# Nanobody edits against a Bdellovibrionales DUF302 protein

A leucine on a helix of the target, a DUF302 domain-containing protein from Bdellovibrionales bacterium, offered a hydrophobic surface to both the framework and CDR3 of the starting nanobody. Nearby lay charged helical residues and the edge of a β-strand. All structures and outcomes here came from computation, and none was measured experimentally.

Target sequence: MKLLLTLLVAGMFNAPTAWSAAGLVSVASQNDVQRTVDLLKQKAKTFGFEVVLVLDNASKTKDKKHGKLLLLDNPKHEWPLLSKSDTIGVDLPLKVLTFADKEGQVWMTYMDPRSIAARHNVSDSDEAEKLADALSSLTLVAATGKRQN

Starting nanobody: QVQLVESGGGSVQAGGSLRLSCVASGDTSRIRVYGWFRQAPGKEREGVAALGKYTRITYYADSVKGRFTVSLDNAKNTVYLQMNSLKPEDTALYYCAAAALVRLPSGGYNLIIYWGQGTQVTVSA

Numbering runs sequentially along each chain and follows no antibody scheme. Residues belong to the binder unless marked as the target's.

Initially, F37 and I113 covered that leucine, target L140. In CDR3, Y109 and L111 paired through their backbones with the target strand at L24 and S26. R32 and V33 of CDR1 and T55, I57 and Y59 of CDR2 met the helical surface, while framework E44 formed a salt bridge with target R35. Each trial was compared with the current lead, beginning with this design.

## Trial 1: L104->N + G108->A + Y109->L + I113->Y

Predicted binding was greatly reduced, and these CDR3 edits were dropped. Y113 still covered target L140, reached target A143 and T144, and hydrogen-bonded to the backbone of target A28. L109 preserved the strand pairing, while positions 104 and 108 had little contact before or after. The contacts did not explain the loss.

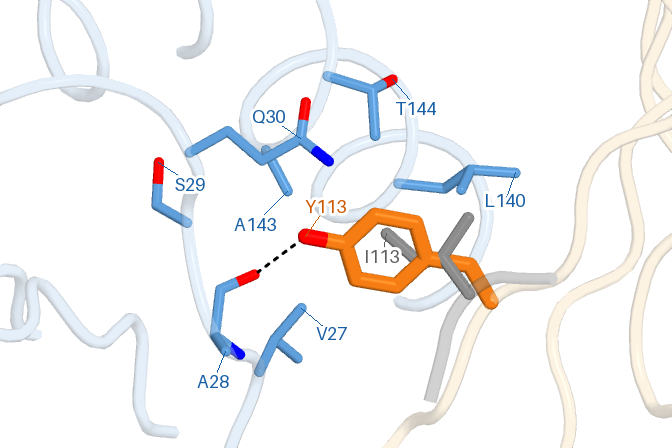
I113->Y near target A28, L140, A143 and T144, with the old side chain gray, the new one orange and target residues blue. Dashes in these pictures mark polar contacts in a single prediction; the text goes by what most predictions agree on, which may be fewer bonds.

## Trial 2: Y59->M + A97->R + S106->T + L111->V

This set was expected to reduce affinity sharply and was discarded. The variant could not be placed reliably on the target. Y59 had lain against target T46, F47, A134 and S137, and L111 against target V27 and S136. Shrinking those side chains, or putting arginine beside hydrophobic target L140 at position 97, may have contributed.

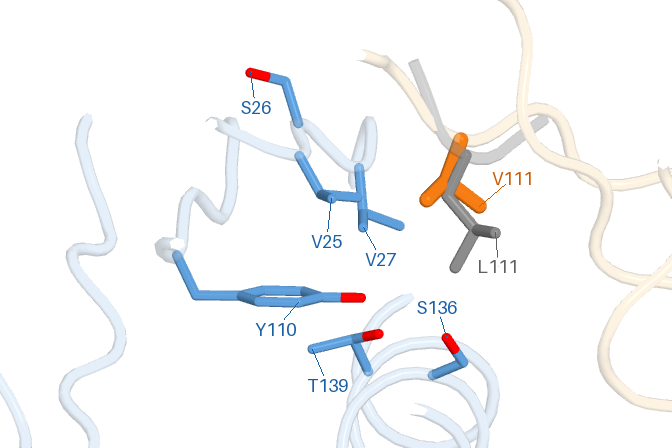
L111->V laid onto the earlier design's pose, near target V25, S26, V27 and S136.

## Trial 3: V33->E + G35->I + G52->A + L111->F

Predicted binding fell steeply, so the current lead stayed. No trustworthy complex emerged. V33 had rested on target S136 and S137, and a glutamate there might be repelled by nearby target D133. The other edits added bulk near target L140, D133 and V27, making crowding another possibility.

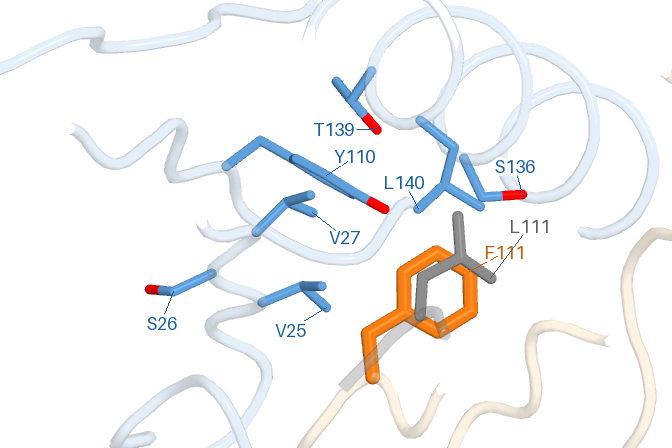
L111->F beside target S26, V27, S136 and L140.

## Trial 4: I57->T + L101->G + N110->S + L111->Y

A large reduction in predicted binding ruled out this combination. Y111 kept the strand pairing and hydrogen-bonded to target S136, and S110 bonded to the backbone of target S26. However, G101 lost its hold on target V25, and T57 only grazed target K130. The new polar contacts perhaps failed to repay the lost nonpolar packing.

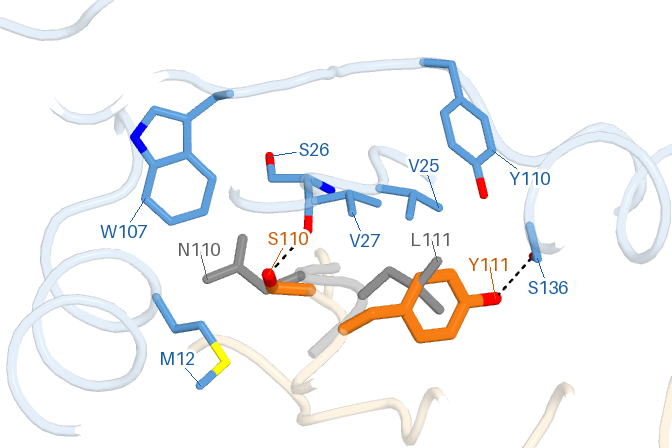
L111->Y and N110->S near target S26, V27, W107 and S136.

## Trial 5: A97->S + G107->D + Y109->L + L111->N

Predicted binding was reduced, and nothing was kept. The strand pairing survived, and D107 settled against target A22. N111 hydrogen-bonded to target S136 and touched target V25, but gave up leucine's contact with target V27. An amide may be a poor partner for this valine-rich strand, though the edit was not isolated.

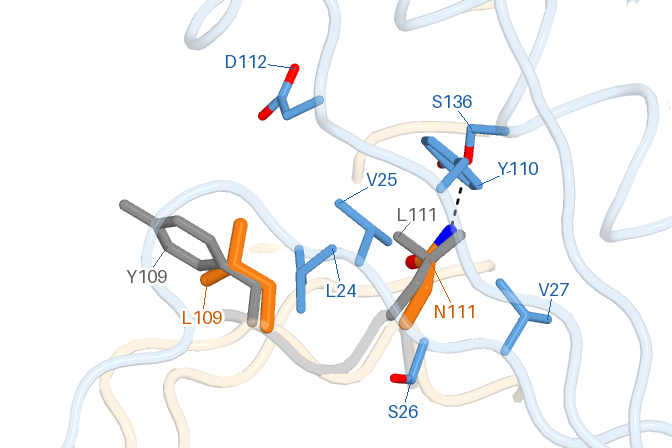
L111->N and Y109->L along target L24, V25, S26 and V27, with target S136 nearby.

## Trial 6: Y59->L + L104->V + Y109->W + I113->F

These edits were expected to reduce affinity greatly and were set aside. They removed the ring beside target F47 and enlarged the side chains against target V25 and L140. With no dependable model of the complex, the cause stayed open.

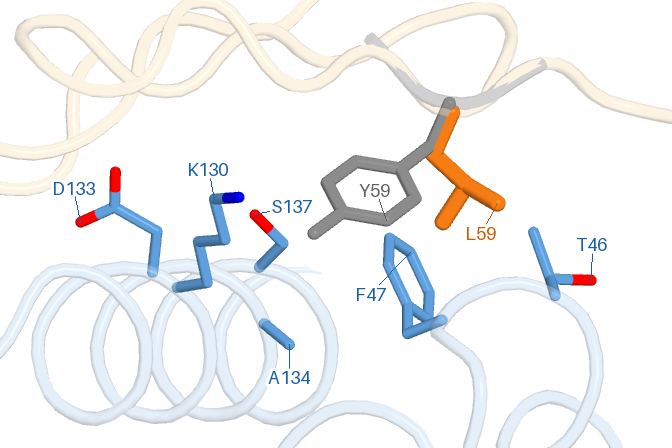
Y59->L laid onto the earlier design's pose, near target T46, F47, A134 and S137.

## Trial 7: R32->Q + I112->M

Predicted binding improved, and this variant became the current lead. R32 had formed salt bridges with target E129 and D133, but also sat close to the positive charge of target R114. Neutral Q32 gave up the bridges and hydrogen-bonded to that arginine. Relief of repulsion is a plausible explanation, although M112, which made no lasting contact, could have acted indirectly.

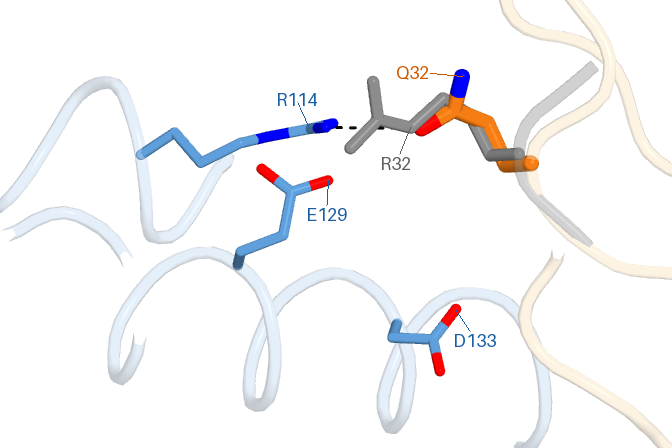
R32->Q among target R114, E129 and D133.

## Trial 8: S106->N + Y109->Q

The pair left predicted binding essentially unchanged and was not adopted. Q109 lost tyrosine's side-chain contact with target V25 but kept the backbone bonds to target L24 and S26, suggesting that the ring was dispensable. N106 only brushed target W19.

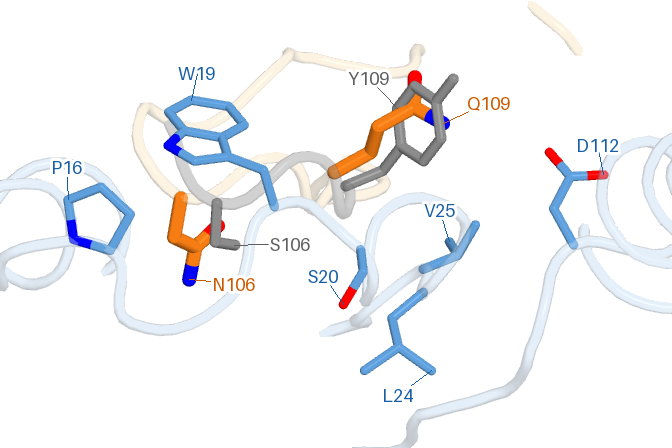
Y109->Q and S106->N near target W19, S20, L24 and V25.

## Trial 9: R30->S + Y54->R + Y109->Q + N110->L

Together these were expected to enhance affinity, and all entered the current lead. In CDR2, R54 turned a glancing contact with target E129 into a salt bridge. In CDR3, L110 rested against target S26 and W107, which asparagine had only skimmed, and leucine suits an indole's nonpolar surface. Q109 held the strand pairing, S30 stayed clear of the target, and G108 gained a backbone bond to target S20. The gain could not be assigned to one edit.

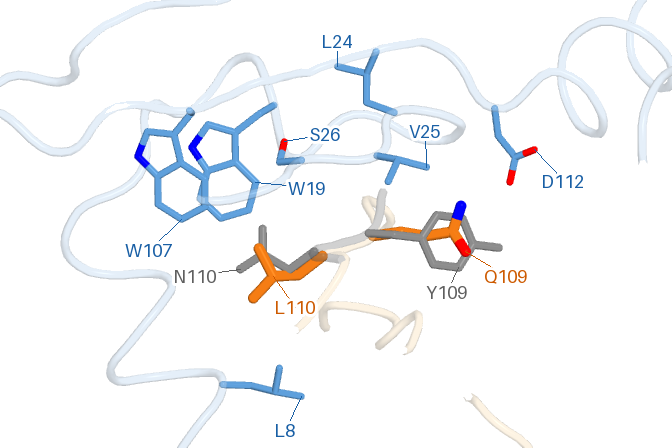
Y109->Q and N110->L near target L24, V25, S26 and W107.

## Trial 10: Y59->R + V102->F

Predicted binding stayed about level, and the current lead was retained. R59 still lay along target T46 and F47, and added a hydrogen bond to the backbone of target T46 while losing contact with target S137. Its long side chain apparently stood in for the ring. Position 102 stayed away from the target.

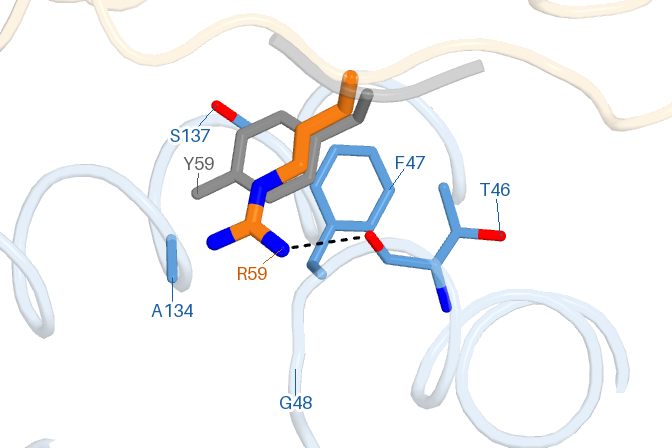
Y59->R beside target T46, F47 and S137.

## Trial 11: G35->I + L101->D + G107->I + Q109->I

No appreciable change in predicted binding followed, and the edits were not kept. I35 reached target S137 and L140, I107 met target M12, and I109 maintained the strand pairing. D101 traded packing against target V25 for a salt bridge with target R114. Meanwhile, Q32 switched from that arginine to target A132, D133 and S136, and V33 lost its packing. Gains and losses may have cancelled.

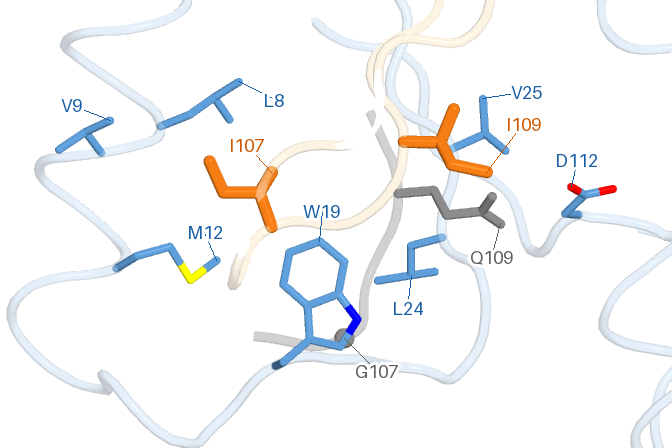
Q109->I and G107->I near target M12, W19, L24 and V25.

## Trial 12: Q32->L + G35->H + Y59->Q + L104->G

Expected affinity was about the same, so the current lead stood. The binder shifted on the target. L32 could not keep the hydrogen bond to target R114, and Q59 retained only target F47, but H35 gained a hydrogen bond to target S137. Position 35 evidently could accommodate a larger residue.

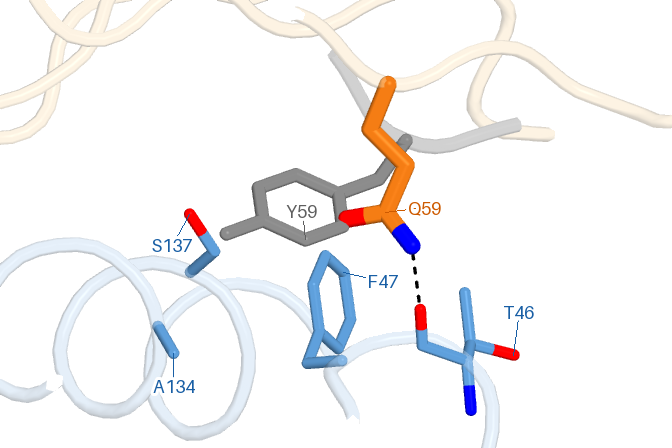
Y59->Q near target T46, F47, A134 and S137.

## Trial 13: V33->A + T55->I

Predicted binding dropped sharply, and both edits were rejected. A33 hardly reached target S136 and S137. I55 lacked the hydroxyl with which threonine had bonded to target D133, though it made a backbone bond there. The binder moved, separating F37 from target V141 and I57 from target K130. Either original side chain, or both, may have helped seat it on the helix.

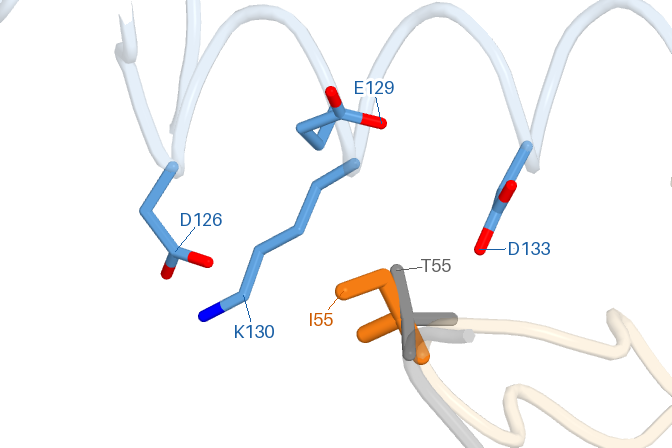
T55->I beside target E129, K130 and D133.

## Trial 14: A50->S + V102->T + L104->G + S106->N

This combination improved predicted binding and was carried forward as the current lead. In CDR2, S50 supplied a hydroxyl that bonded to target S137. N106 lay against target W19 and made a backbone bond with target A21, while G108 lost its bond to target S20. Positions 102 and 104 stayed off the target. Since N106 had brought no gain in trial 8, S50 or an altered CDR3 shape may have mattered.

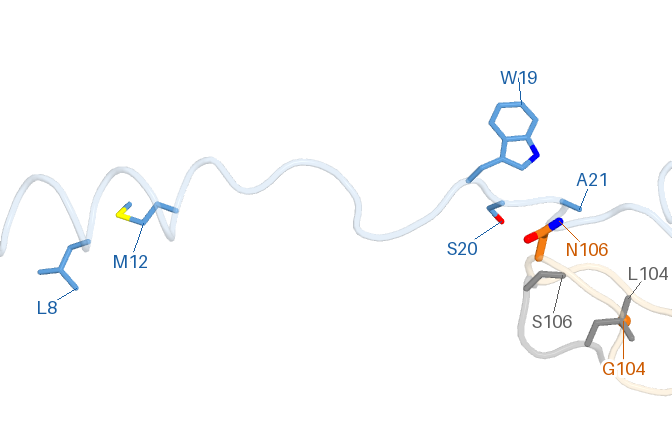
S106->N and L104->G near target W19, S20 and A21.

## Trial 15: G35->H + G52->D + N106->T + L110->R

Expected affinity was much reduced, and the current lead held. The binder's placement became uncertain. D52 would put a negative charge beside target D133, and R110 would replace the nonpolar partner of target W107. H35 had been tolerated in trial 12, making it a weaker suspect.

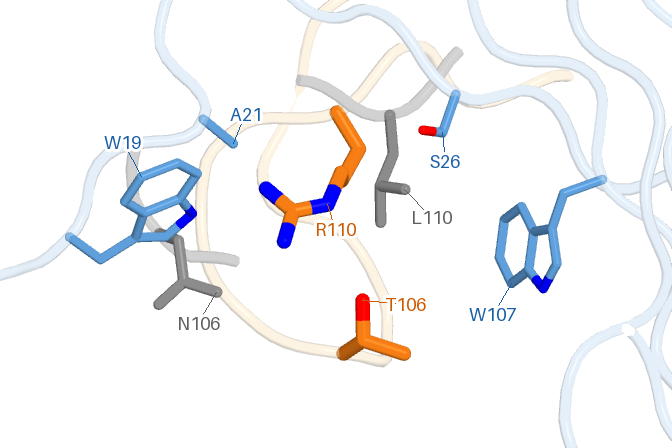
L110->R and N106->T laid onto the earlier design's pose, near target W19, A21, S26 and W107.

## Trial 16: G35->N + S50->L + L111->F + I113->F

Predicted binding suffered a large reduction, and the set was dropped. No reliable binding mode was found. L50 removed the hydroxyl that had bonded to target S137, and phenylalanines replaced the aliphatic residues against target V27 and L140. So much added bulk may have overfilled the interface.

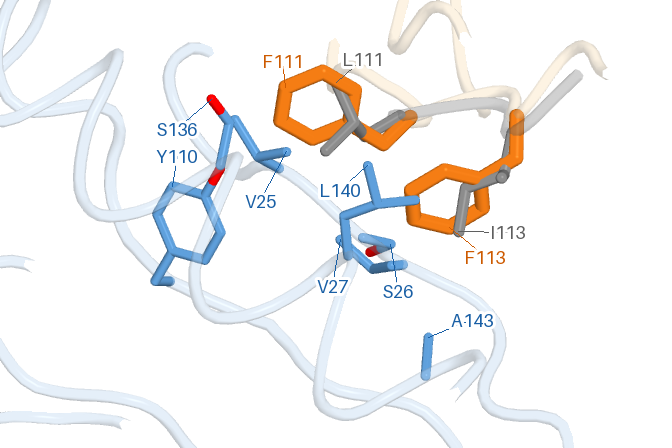
L111->F and I113->F near target V27, S136, L140 and A143.

## Trial 17: G35->A + G52->H + G107->Y + L110->F

The edits were expected to reduce affinity substantially and were not retained. The modelled complex was too uncertain to show new contacts. Glycines near target L140, D133 and A21 all gained side chains. Replacements at 35 and 107 had been tolerated before, whereas every variant lacking G52 had fared badly, hinting at limited room there.

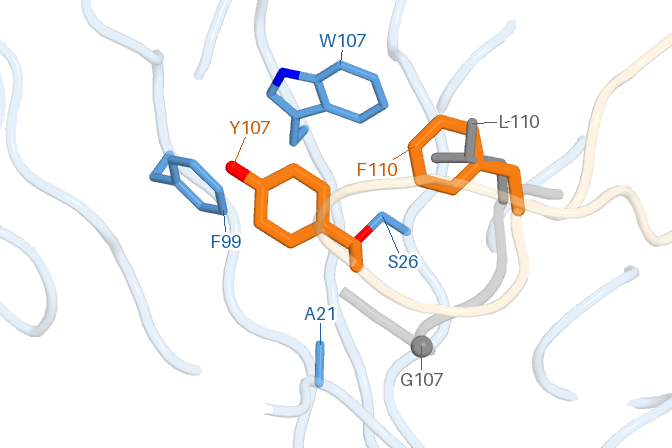
G107->Y and L110->F laid onto the earlier design's pose, near target A21, S26 and W107.

## Trial 18: Y59->T + G108->L + L110->F + I113->V

Predicted binding was strongly reduced, leaving the current lead in place. T59 kept target F47 but lost target T46 and A134, and S50 lost its bond to target S137. L108 met target L24, F110 lay against target S26 and W107, and V113 still touched target L140. A looser fit of CDR2 is one possible reason.

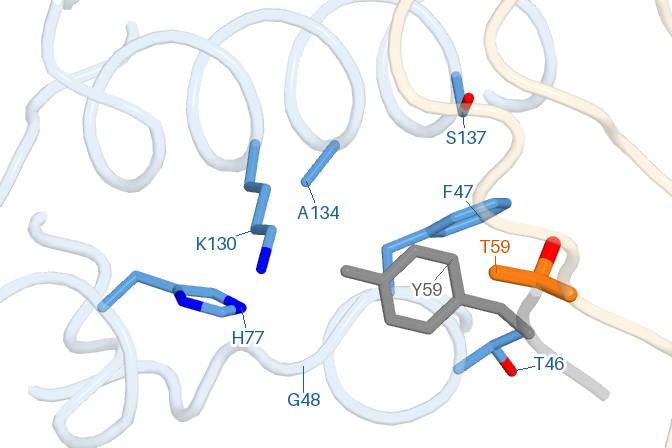
Y59->T near target T46, F47, A134 and S137.

## The final design

The best design came from trial 14 and also carried the edits of trials 7 and 9. Its predicted binding was greatly improved over the start, and its interface was modelled with confidence.

Final nanobody: QVQLVESGGGSVQAGGSLRLSCVASGDTSSIQVYGWFRQAPGKEREGVASLGKRTRITYYADSVKGRFTVSLDNAKNTVYLQMNSLKPEDTALYYCAAAALTRGPNGGQLLMIYWGQGTQVTVSA

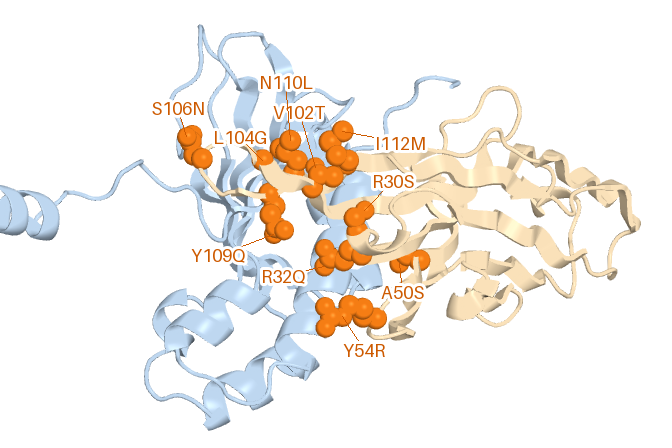
The whole final complex, with the target pale blue, the binder pale orange and side chains that differ from the start as orange spheres.

## What this target wants from a binder

The predictions favored backbone pairing of positions 109 and 111 with target L24 and S26, alongside hydrophobic cover of target L140 by F37 and I113. Position 109 accepted tyrosine, glutamine or isoleucine. Leucine suited 111, against target V27, and 110, against target W107. Every variant replacing L111 or I113 had reduced predicted binding, though always with other edits present.

Along the helical surface, the favored designs had valine at 33, small hydroxyl-bearing residues at 50 and 55 for target S137 and D133, and arginine at 54 for target E129. A neutral residue was favored at 32, near target R114, although R54 also ended up close to that positive charge. Beside target F47, position 59 accommodated tyrosine, arginine or glutamine, while methionine, leucine and threonine appeared only in poorer variants.

The predictions argued against replacing G52, introducing aromatic rings at 111 or 113, altering V33 and T55 together, or giving up nonpolar packing merely to add hydrogen bonds.